The target is small ribosomal subunit protein eS24 from Candidatus Hydrothermarchaeota archaeon: MKLKITEDKENPLLERRELTVKITYEKSPPTRKDFRSKLIAELNLDKDTVIVDKMEQKFGTREMVAFVKVYKTKERMLEIEDESKIKKNFEEEKEESS

The starting binder is a nanobody, numbered sequentially rather than by an antibody scheme: EVQLVESGGGLVQPGGSLRLSCAASGYTVSTWVNGWYRQAPGKGREFVAAIRTSGSTYYADSVKGRFTISRDNSKNTVYLQMNSLRAEDTAVYYCAAAGPENSDKIYWGQGTQVTVSS

Modelled complex:
């Protein structure tokens, strides 16, 4: 997949960057985990401060648009961000359920 | 319902001081991030200062050392003490707040005019 940052805004009140990322892929849409890992690596981000908020498929194309929050610190992220979004991005090892 | 009501704006000479107040209702100021923005004529809205839920503070470079944000939890009120005022501080000042339940929404007050003129 190829990533292009189409918008990078500062939110000083919440101490975070708000990114809009265009994703171009060849076969199938990437998962949140795959996209998150690639974005962190490409931008050299701290994995503990990155939240992928939403990923939207552009129908009829091999493109997605992702909305990402990059906090200045983990403390600010934990203070501000929704717990459900934290879980989705930082899913810990779970007990296997049958 | 969340409401933010600013007061304390006015006309002041360069080098003077003002204290702005932001009376909050519908949330507890100590559990949200609170801050101040300002908008000068013909310019975009700019960040001024914020106070975190912990009580620690941070400032725009243009006001650091001159402005102090604080809060009084018993009055559910946020303050901006502005010292050593300059003509470039002339703006409408807006109180802003954001809570943990909906981090995508910033609540705004109506604004209070501060004019620094000799």
């Amino acid at each position: 997949m190829k990533l292009k940052i189409t918008e990078d805004k500062e939110n000083p009140l919440l101490e975070r960057r708000e990114l809009t990322v265009k994703i171009t892929y060849e076969k199938s849409p990437p998962t949140r985990k795959d996209f998150r890992s690639k974005l962190i690596a490409e931008l050299n981000l701290d994995k503990d401060t990155v939240i992928v908020d939403k990923m939207e498929q552009k129908f009829g194309t091999r493109e997605m648009v992702a909305f990402v929050k990059v906090y200045k610190t983990k403390e600010r992220m934990l203070e501000i961000e929704d717990e459900s979004k934290i879980k989705k991005n930082f899913e810990e090892e779970k007990e296997e359920s049958s | 319902e969340v409401q933010l009501v600013e007061s304390g704006g006015g006309l002041v000479q360069p080098g003077g001081s003002l204290r702005l107040s932001c009376a909050a209702s519908g949330y507890t100021v100590s559990t949200w991030v609170n801050g101040w923005y300002r908008q000068a004529p013909g310019k975009g809205r700019e960040f001024v200062a914020a106070i975190r839920t912990s009580g620690s503070t941070y400032y725009a470079d243009s006001v650091k050392g001159r402005f102090t944000i604080s809060r009084d939890n018993s009055k559910n009120t946020v303050y901006l003490q502005m010292n050593s005022l300059r003509a470039e501080d002339t703006a409408v000042y807006y109180c802003a707040a954001a809570g943990p339940e909906n981090s995508d929404k910033i609540y705004w007050g109506q604004g209070t005019q501060v004019t620094v003129s000799s």

The site combines the target's helical Pro12, Leu13, Leu14, Arg76, Glu79 and Ile80 with strand residues including Glu15, Arg16 and Lys69, and loop residues Glu81 and Asp82. The nanobody meets it with all three CDR loops and with framework residues Tyr37 and Phe47. Every structure and outcome here is computed, not measured. Each mutant is made from and compared with the incumbent, the best design so far, and all mutations are in the binder.

Changing arginine 52 to asparagine and asparagine 102 to phenylalanine is predicted to be strongly deleterious. In CDR2, Arg52 forms a salt bridge with the target's Glu15 and lies against its Arg76 despite their like charges, while Asn102 in CDR3 has no lasting contact. The mutant cannot be placed reliably. Losing the salt bridge is a plausible cause, though the new phenylalanine may contribute.

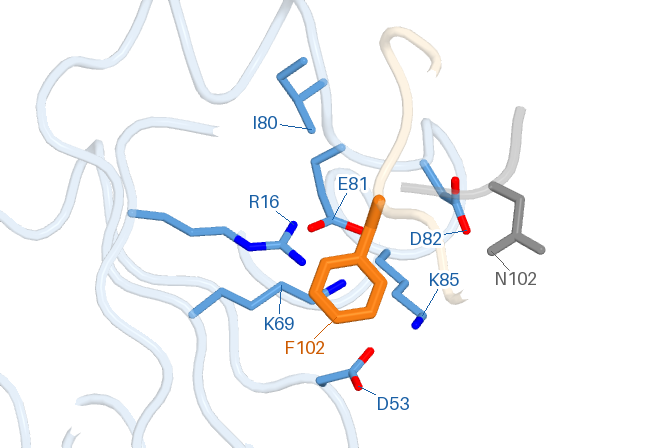
Asparagine 102 to phenylalanine, overlaid on the earlier pose near target Arg16, Lys69 and Asp82, with the old side chain gray, the new one orange and target residues blue. Throughout, dashed lines are the polar contacts of just the one model drawn; the text goes by what most predictions agree on, which may be fewer bonds.

Valine 33 to leucine, with tyrosine 58 to asparagine, is predicted to destabilize the complex greatly. Val33 in CDR1 touches the target's Leu13 and Ile80, but leucine keeps only Ile80. Tyr58 in CDR2 hydrogen-bonds to the target backbone at Pro12 and Leu13 and rests against Glu15; the shorter asparagine only grazes that stretch. The binder's Thr53 and Ala98 also lose contacts, suggesting a wider loosening.

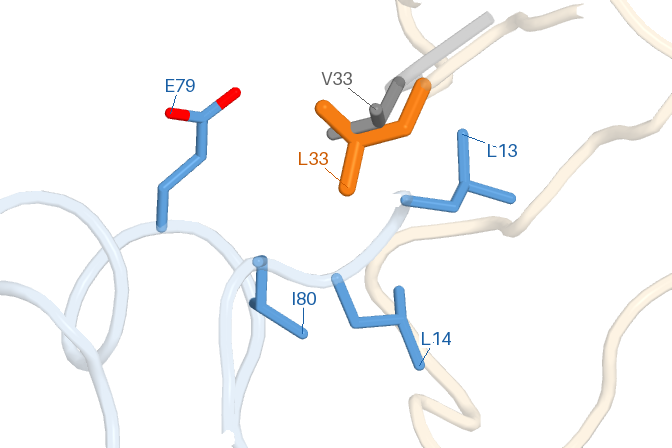
Valine 33 to leucine, beside target Leu13, Leu14 and Ile80.

Threonine 53 to serine plus serine 103 to aspartate is predicted to be highly damaging. Thr53 in CDR2 hydrogen-bonds to and leans on the target's Glu79. Ser103 in CDR3 bonds to target Arg16 through its backbone, bonds to Lys69 and touches Ile80. No dependable pose emerges, but aspartate may be unwelcome so near the target's acidic Glu81 and Asp82.

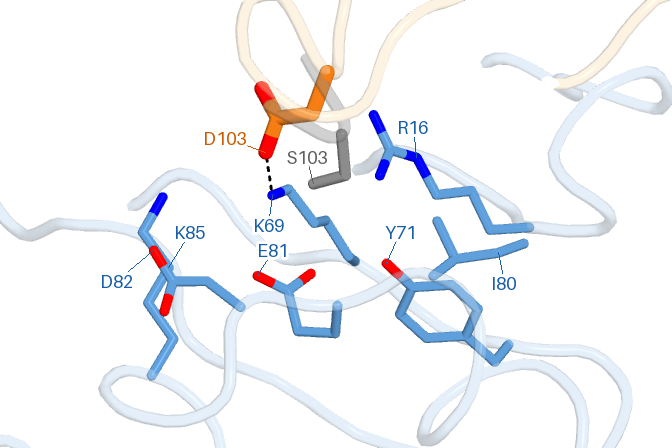
Serine 103 to aspartate, among target Arg16, Lys69, Ile80 and Glu81.

The mutant carrying arginine 52 to serine and isoleucine 106 to glutamate is predicted to be severely deleterious. Serine cannot supply the salt bridge to the target's Glu15, and glutamate puts a charge where Ile106, in CDR3, covers the target's hydrophobic Leu13. Either could account for the uncertain placement of the binder.

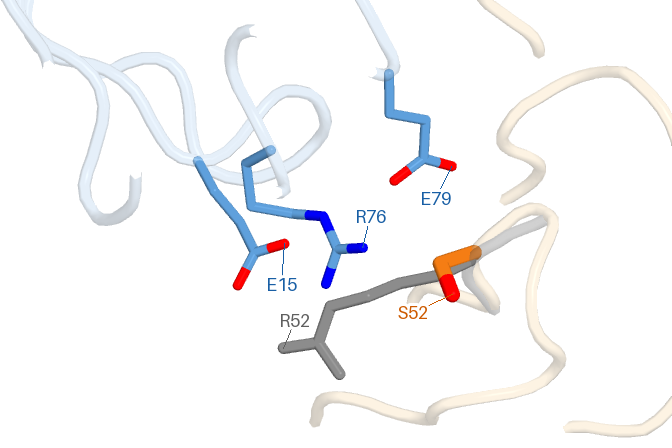
Arginine 52 to serine, overlaid on the earlier pose by target Glu15 and Arg76.

Alanine 97 to valine together with serine 103 to phenylalanine is predicted to destabilize the complex. Position 97 in CDR3 only brushes the target's Leu13 with either side chain. Phe103 trades serine's hydrogen bonds and Ile80 contact for target Glu18, Phe67, Val68 and Lys69, while the binder's Thr53 loses part of its hold on Glu79. The ring may be too large for the original arrangement, so new contacts need not mean a better fit.

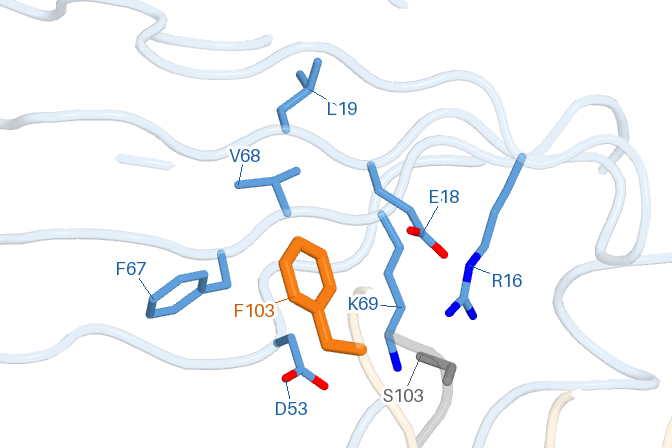
Serine 103 to phenylalanine, with the old binder overlaid on the new pose near target Glu18, Phe67 and Lys69.

Combining tyrosine 58 to glutamine with alanine 97 to glycine is predicted to be very damaging, and leaves no trustworthy pose. Glutamine can form hydrogen bonds, but lacks the rigid ring that presents tyrosine's hydroxyl to the target backbone. Glycine removes little contact, though it could make the base of CDR3 more flexible.

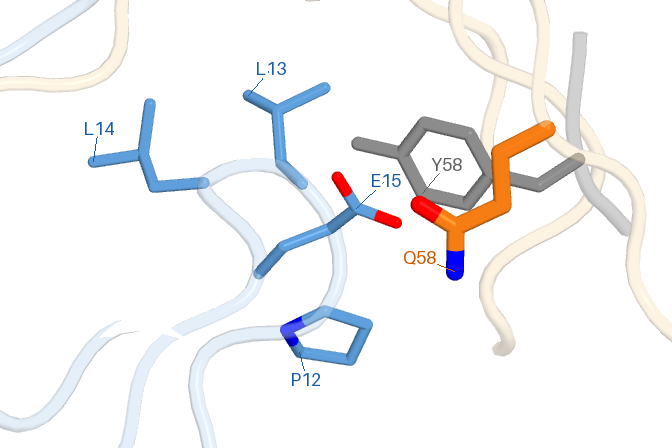
Tyrosine 58 to glutamine, beside target Pro12, Leu13 and Glu15.

Valine 33 to serine and arginine 52 to aspartate are together predicted to destabilize the complex severely. Serine offers little nonpolar surface to the target's Leu13 and Ile80, and aspartate would face Glu15 with a like charge. These explanations rest on the incumbent's structure, because the mutant's position is unresolved.

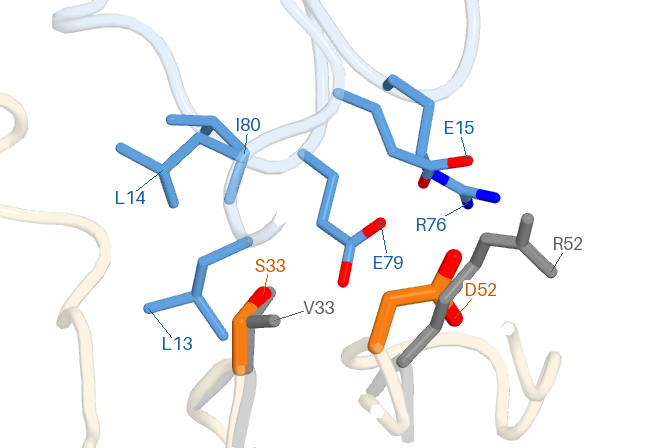
Valine 33 to serine and arginine 52 to aspartate, overlaid on the earlier pose by target Leu13, Glu15 and Ile80.

Valine 33 to isoleucine, paired with serine 103 to valine, is predicted to be beneficial. Ile33 retains the target's Leu13 and Ile80, adding a carbon while preserving valine's branching next to the backbone, which leucine lacks. Val103 gives up the hydrogen bond to target Lys69, but keeps the backbone bond to Arg16 and touches Glu81 as well as Ile80. Fuller nonpolar coverage around Ile80 may outweigh the losses, which include the binder's Phe47 contact with Leu13 and part of Thr53's hold on Glu79. Neither mutation can be credited alone, and both pass into the new incumbent.

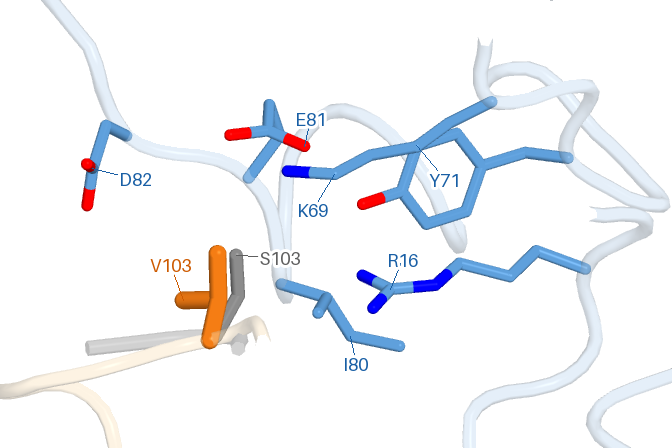
Serine 103 to valine, among target Arg16, Lys69, Ile80 and Glu81.

Changing asparagine 34 to isoleucine and tyrosine 58 to methionine is predicted to be deleterious. Position 34 in CDR1 stays at the fringe of the target's Leu13. Met58 lies against target Leu13 and Glu15, but has no hydroxyl to bond with the backbone. Packing alone appears to be an incomplete substitute for tyrosine.

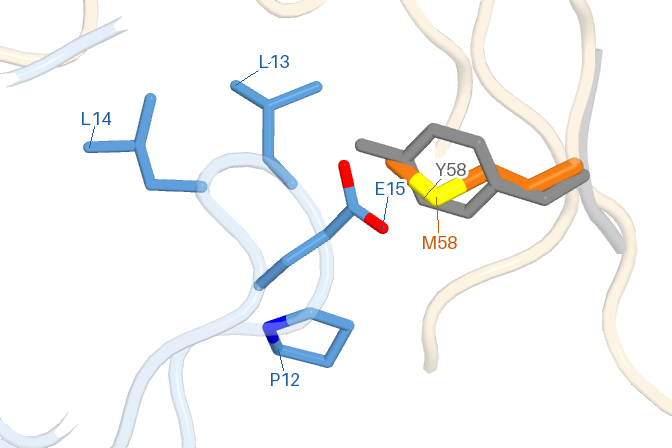
Tyrosine 58 to methionine, beside target Pro12, Leu13 and Glu15.

Arginine 52 to lysine with isoleucine 106 to valine is predicted to be strongly damaging. Both mutations are conservative, yet the binder finds no reliable placement. Lysine keeps the charge but may miss arginine's reach and geometry at the target's Glu15, while valine may cover Leu13 less well. Preserving chemical class is not enough for this pair.

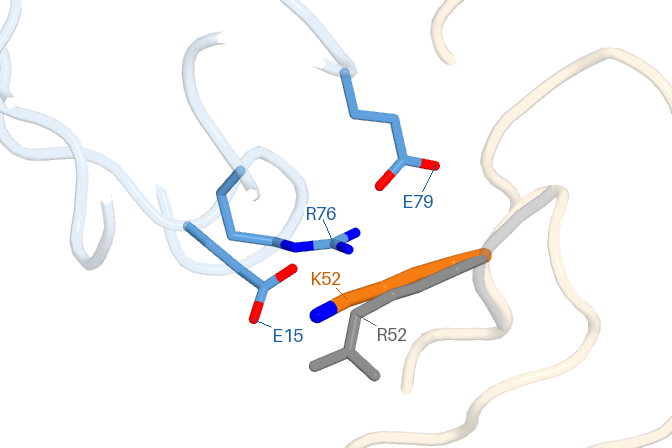
Arginine 52 to lysine, overlaid on the earlier pose by target Glu15 and Arg76.

The pairing of isoleucine 33 to asparagine and tyrosine 58 to asparagine is predicted to destabilize the complex greatly. It puts a polar amide where the binder meets the target's Leu13 and Ile80, and removes the ring that reaches Pro12 and Leu13. The pose is too uncertain to show what either asparagine does.

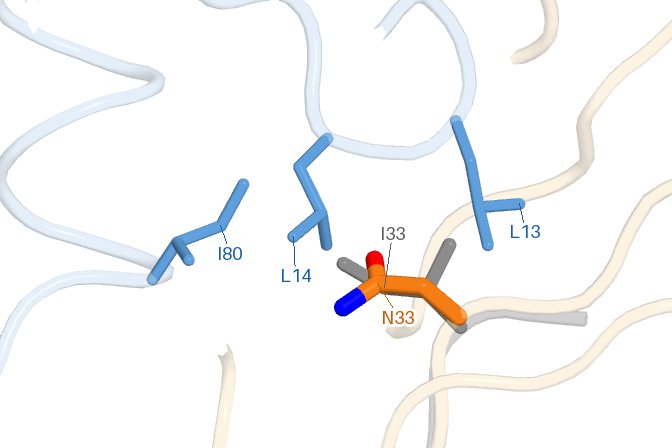
Isoleucine 33 to asparagine, near target Leu13, Leu14 and Ile80.

Isoleucine 33 to glutamate plus isoleucine 106 to threonine is predicted to be highly deleterious. Both isoleucines contact the target's Leu13, and no credible pose remains without them. Burying a charge and a hydroxyl against a leucine would cost them their bonds to water with little in return.

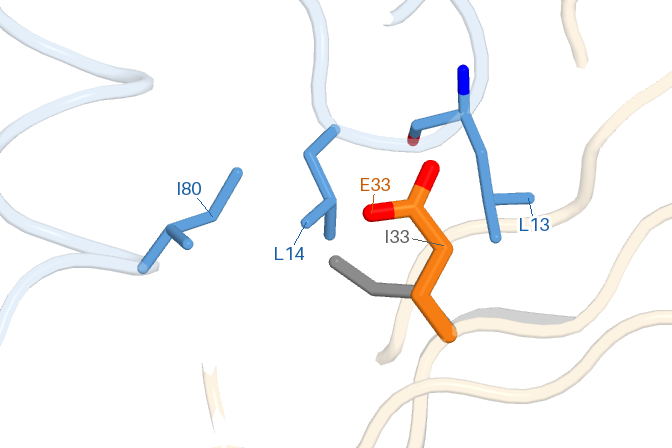
Isoleucine 33 to glutamate, overlaid on the earlier pose near target Leu13 and Ile80.

Threonine 53 to lysine, along with alanine 98 to serine, is predicted to be advantageous. Where the incumbent's Thr53 only hydrogen-bonds to the target's Glu79, Lys53 bonds to that residue's backbone and also lies against it. The charges are complementary, but no salt bridge appears. Ser98 in CDR3 keeps alanine's contact with target Leu14, and the binder's Phe47 regains Leu13. The gain may reflect closer seating overall, with each mutation's share unknown. This mutant becomes the incumbent, carrying both forward.

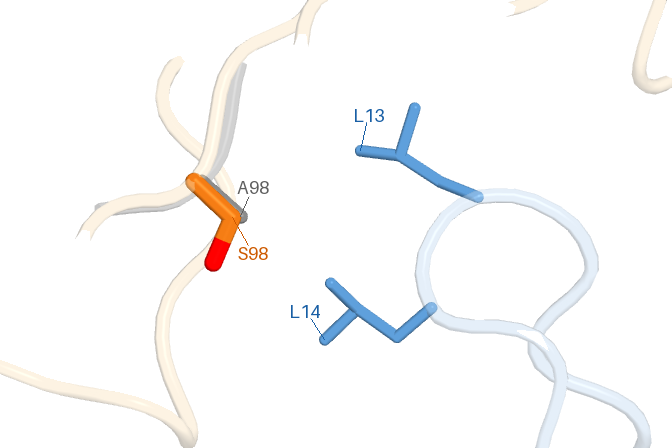
Alanine 98 to serine, beside target Leu13 and Leu14.

Combining isoleucine 33 to serine with tyrosine 58 to asparagine is predicted to be severely damaging, and the binder's placement is again unclear. Small polar residues replace both the hydrophobic contact with the target's Leu13 and Ile80 and the tyrosine bonded to its backbone. The newly acquired Lys53 and Ser98 apparently cannot compensate.

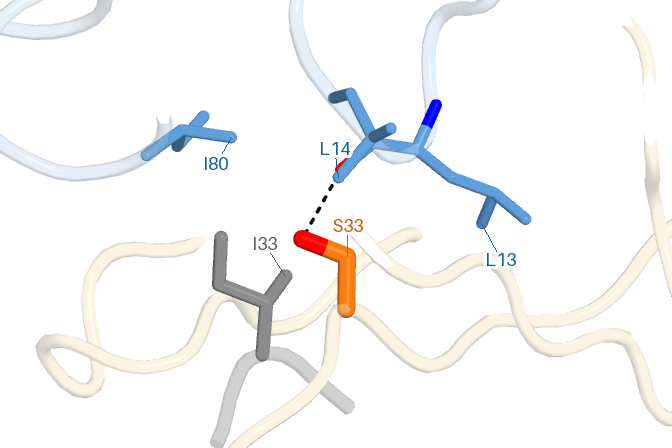
Isoleucine 33 to serine, near target Leu13, Leu14 and Ile80.

Tyrosine 58 to arginine with alanine 96 to isoleucine is predicted to destabilize the complex strongly. Arg58 gains a salt bridge to the target's Glu15 and keeps the backbone bond to Pro12, but loses the one to Leu13 and approaches the positive Lys72. Ile96 in CDR3 presses on target Leu13, which alanine only grazed, while the binder's Tyr37 loses both its hydrogen bond and its packing there. The new contacts seem to come at the expense of more valuable ones.

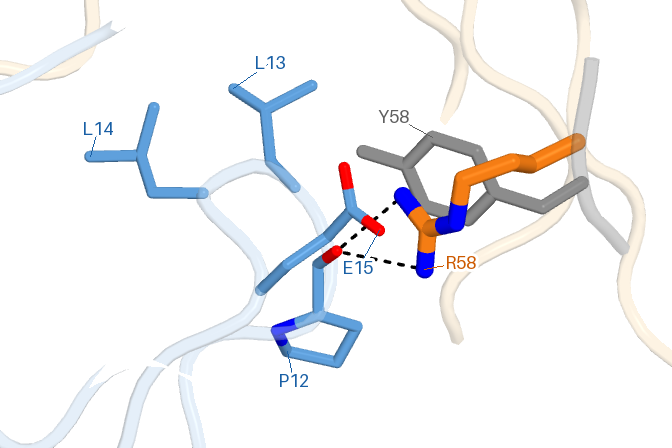
Tyrosine 58 to arginine, beside target Pro12, Leu13 and Glu15.

Changing arginine 52 to tyrosine and lysine 53 to arginine is predicted to be strongly deleterious. Tyr52 touches the target's Glu15 and Arg76 and bonds to the Leu13 backbone, but the salt bridge is gone. Arg53 hydrogen-bonds to target Glu79 without lysine's packing, and the binder's Ser54 and Ser56 gain bonds to Glu79 and Arg76, respectively. Meanwhile Tyr58 loses its bonds to the target backbone, and Ser98 leaves Leu14. The rearranged CDR2 network apparently fails to repay those losses.

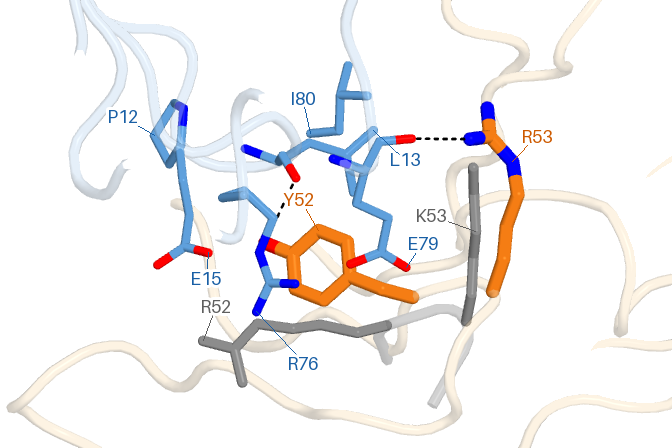
Arginine 52 to tyrosine and lysine 53 to arginine, near target Glu15, Arg76 and Glu79.

The best design overall carries Ile33, Lys53, Ser98 and Val103, has a confidently modelled interface and is predicted to bind better than the start: EVQLVESGGGLVQPGGSLRLSCAASGYTVSTWINGWYRQAPGKGREFVAAIRKSGSTYYADSVKGRFTISRDNSKNTVYLQMNSLRAEDTAVYYCAASGPENVDKIYWGQGTQVTVSS

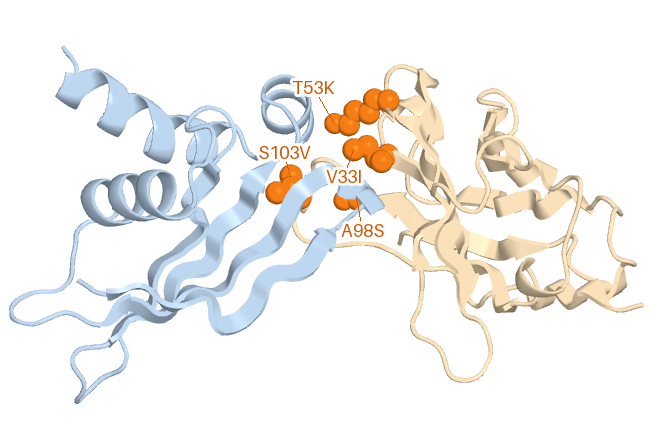
The final complex, with the target pale blue, the binder pale orange and side chains that differ from the start as orange spheres.

The predictions favor a binder that surrounds the target's Leu13 with nonpolar surface from Ile33, Tyr37, Phe47 and Ile106, while Tyr37 and Tyr58 hydrogen-bond to the neighboring target backbone. They favor arginine at 52 for the salt bridge to target Glu15, lysine at 53 against Glu79, a small residue at 98 beside Leu14 and a compact valine at 103 against Ile80 and Glu81. The binder's Asp104, never varied, supplies salt bridges to target Arg16 and Lys69.

Because the mutations come in pairs, these individual preferences remain inferences. The predictions argue against polar or charged residues at binder positions 33 and 106, an acid or a large ring at 103, any of the tested replacements for Arg52 or Tyr58, and added bulk that disturbs the existing contacts around the target's Leu13.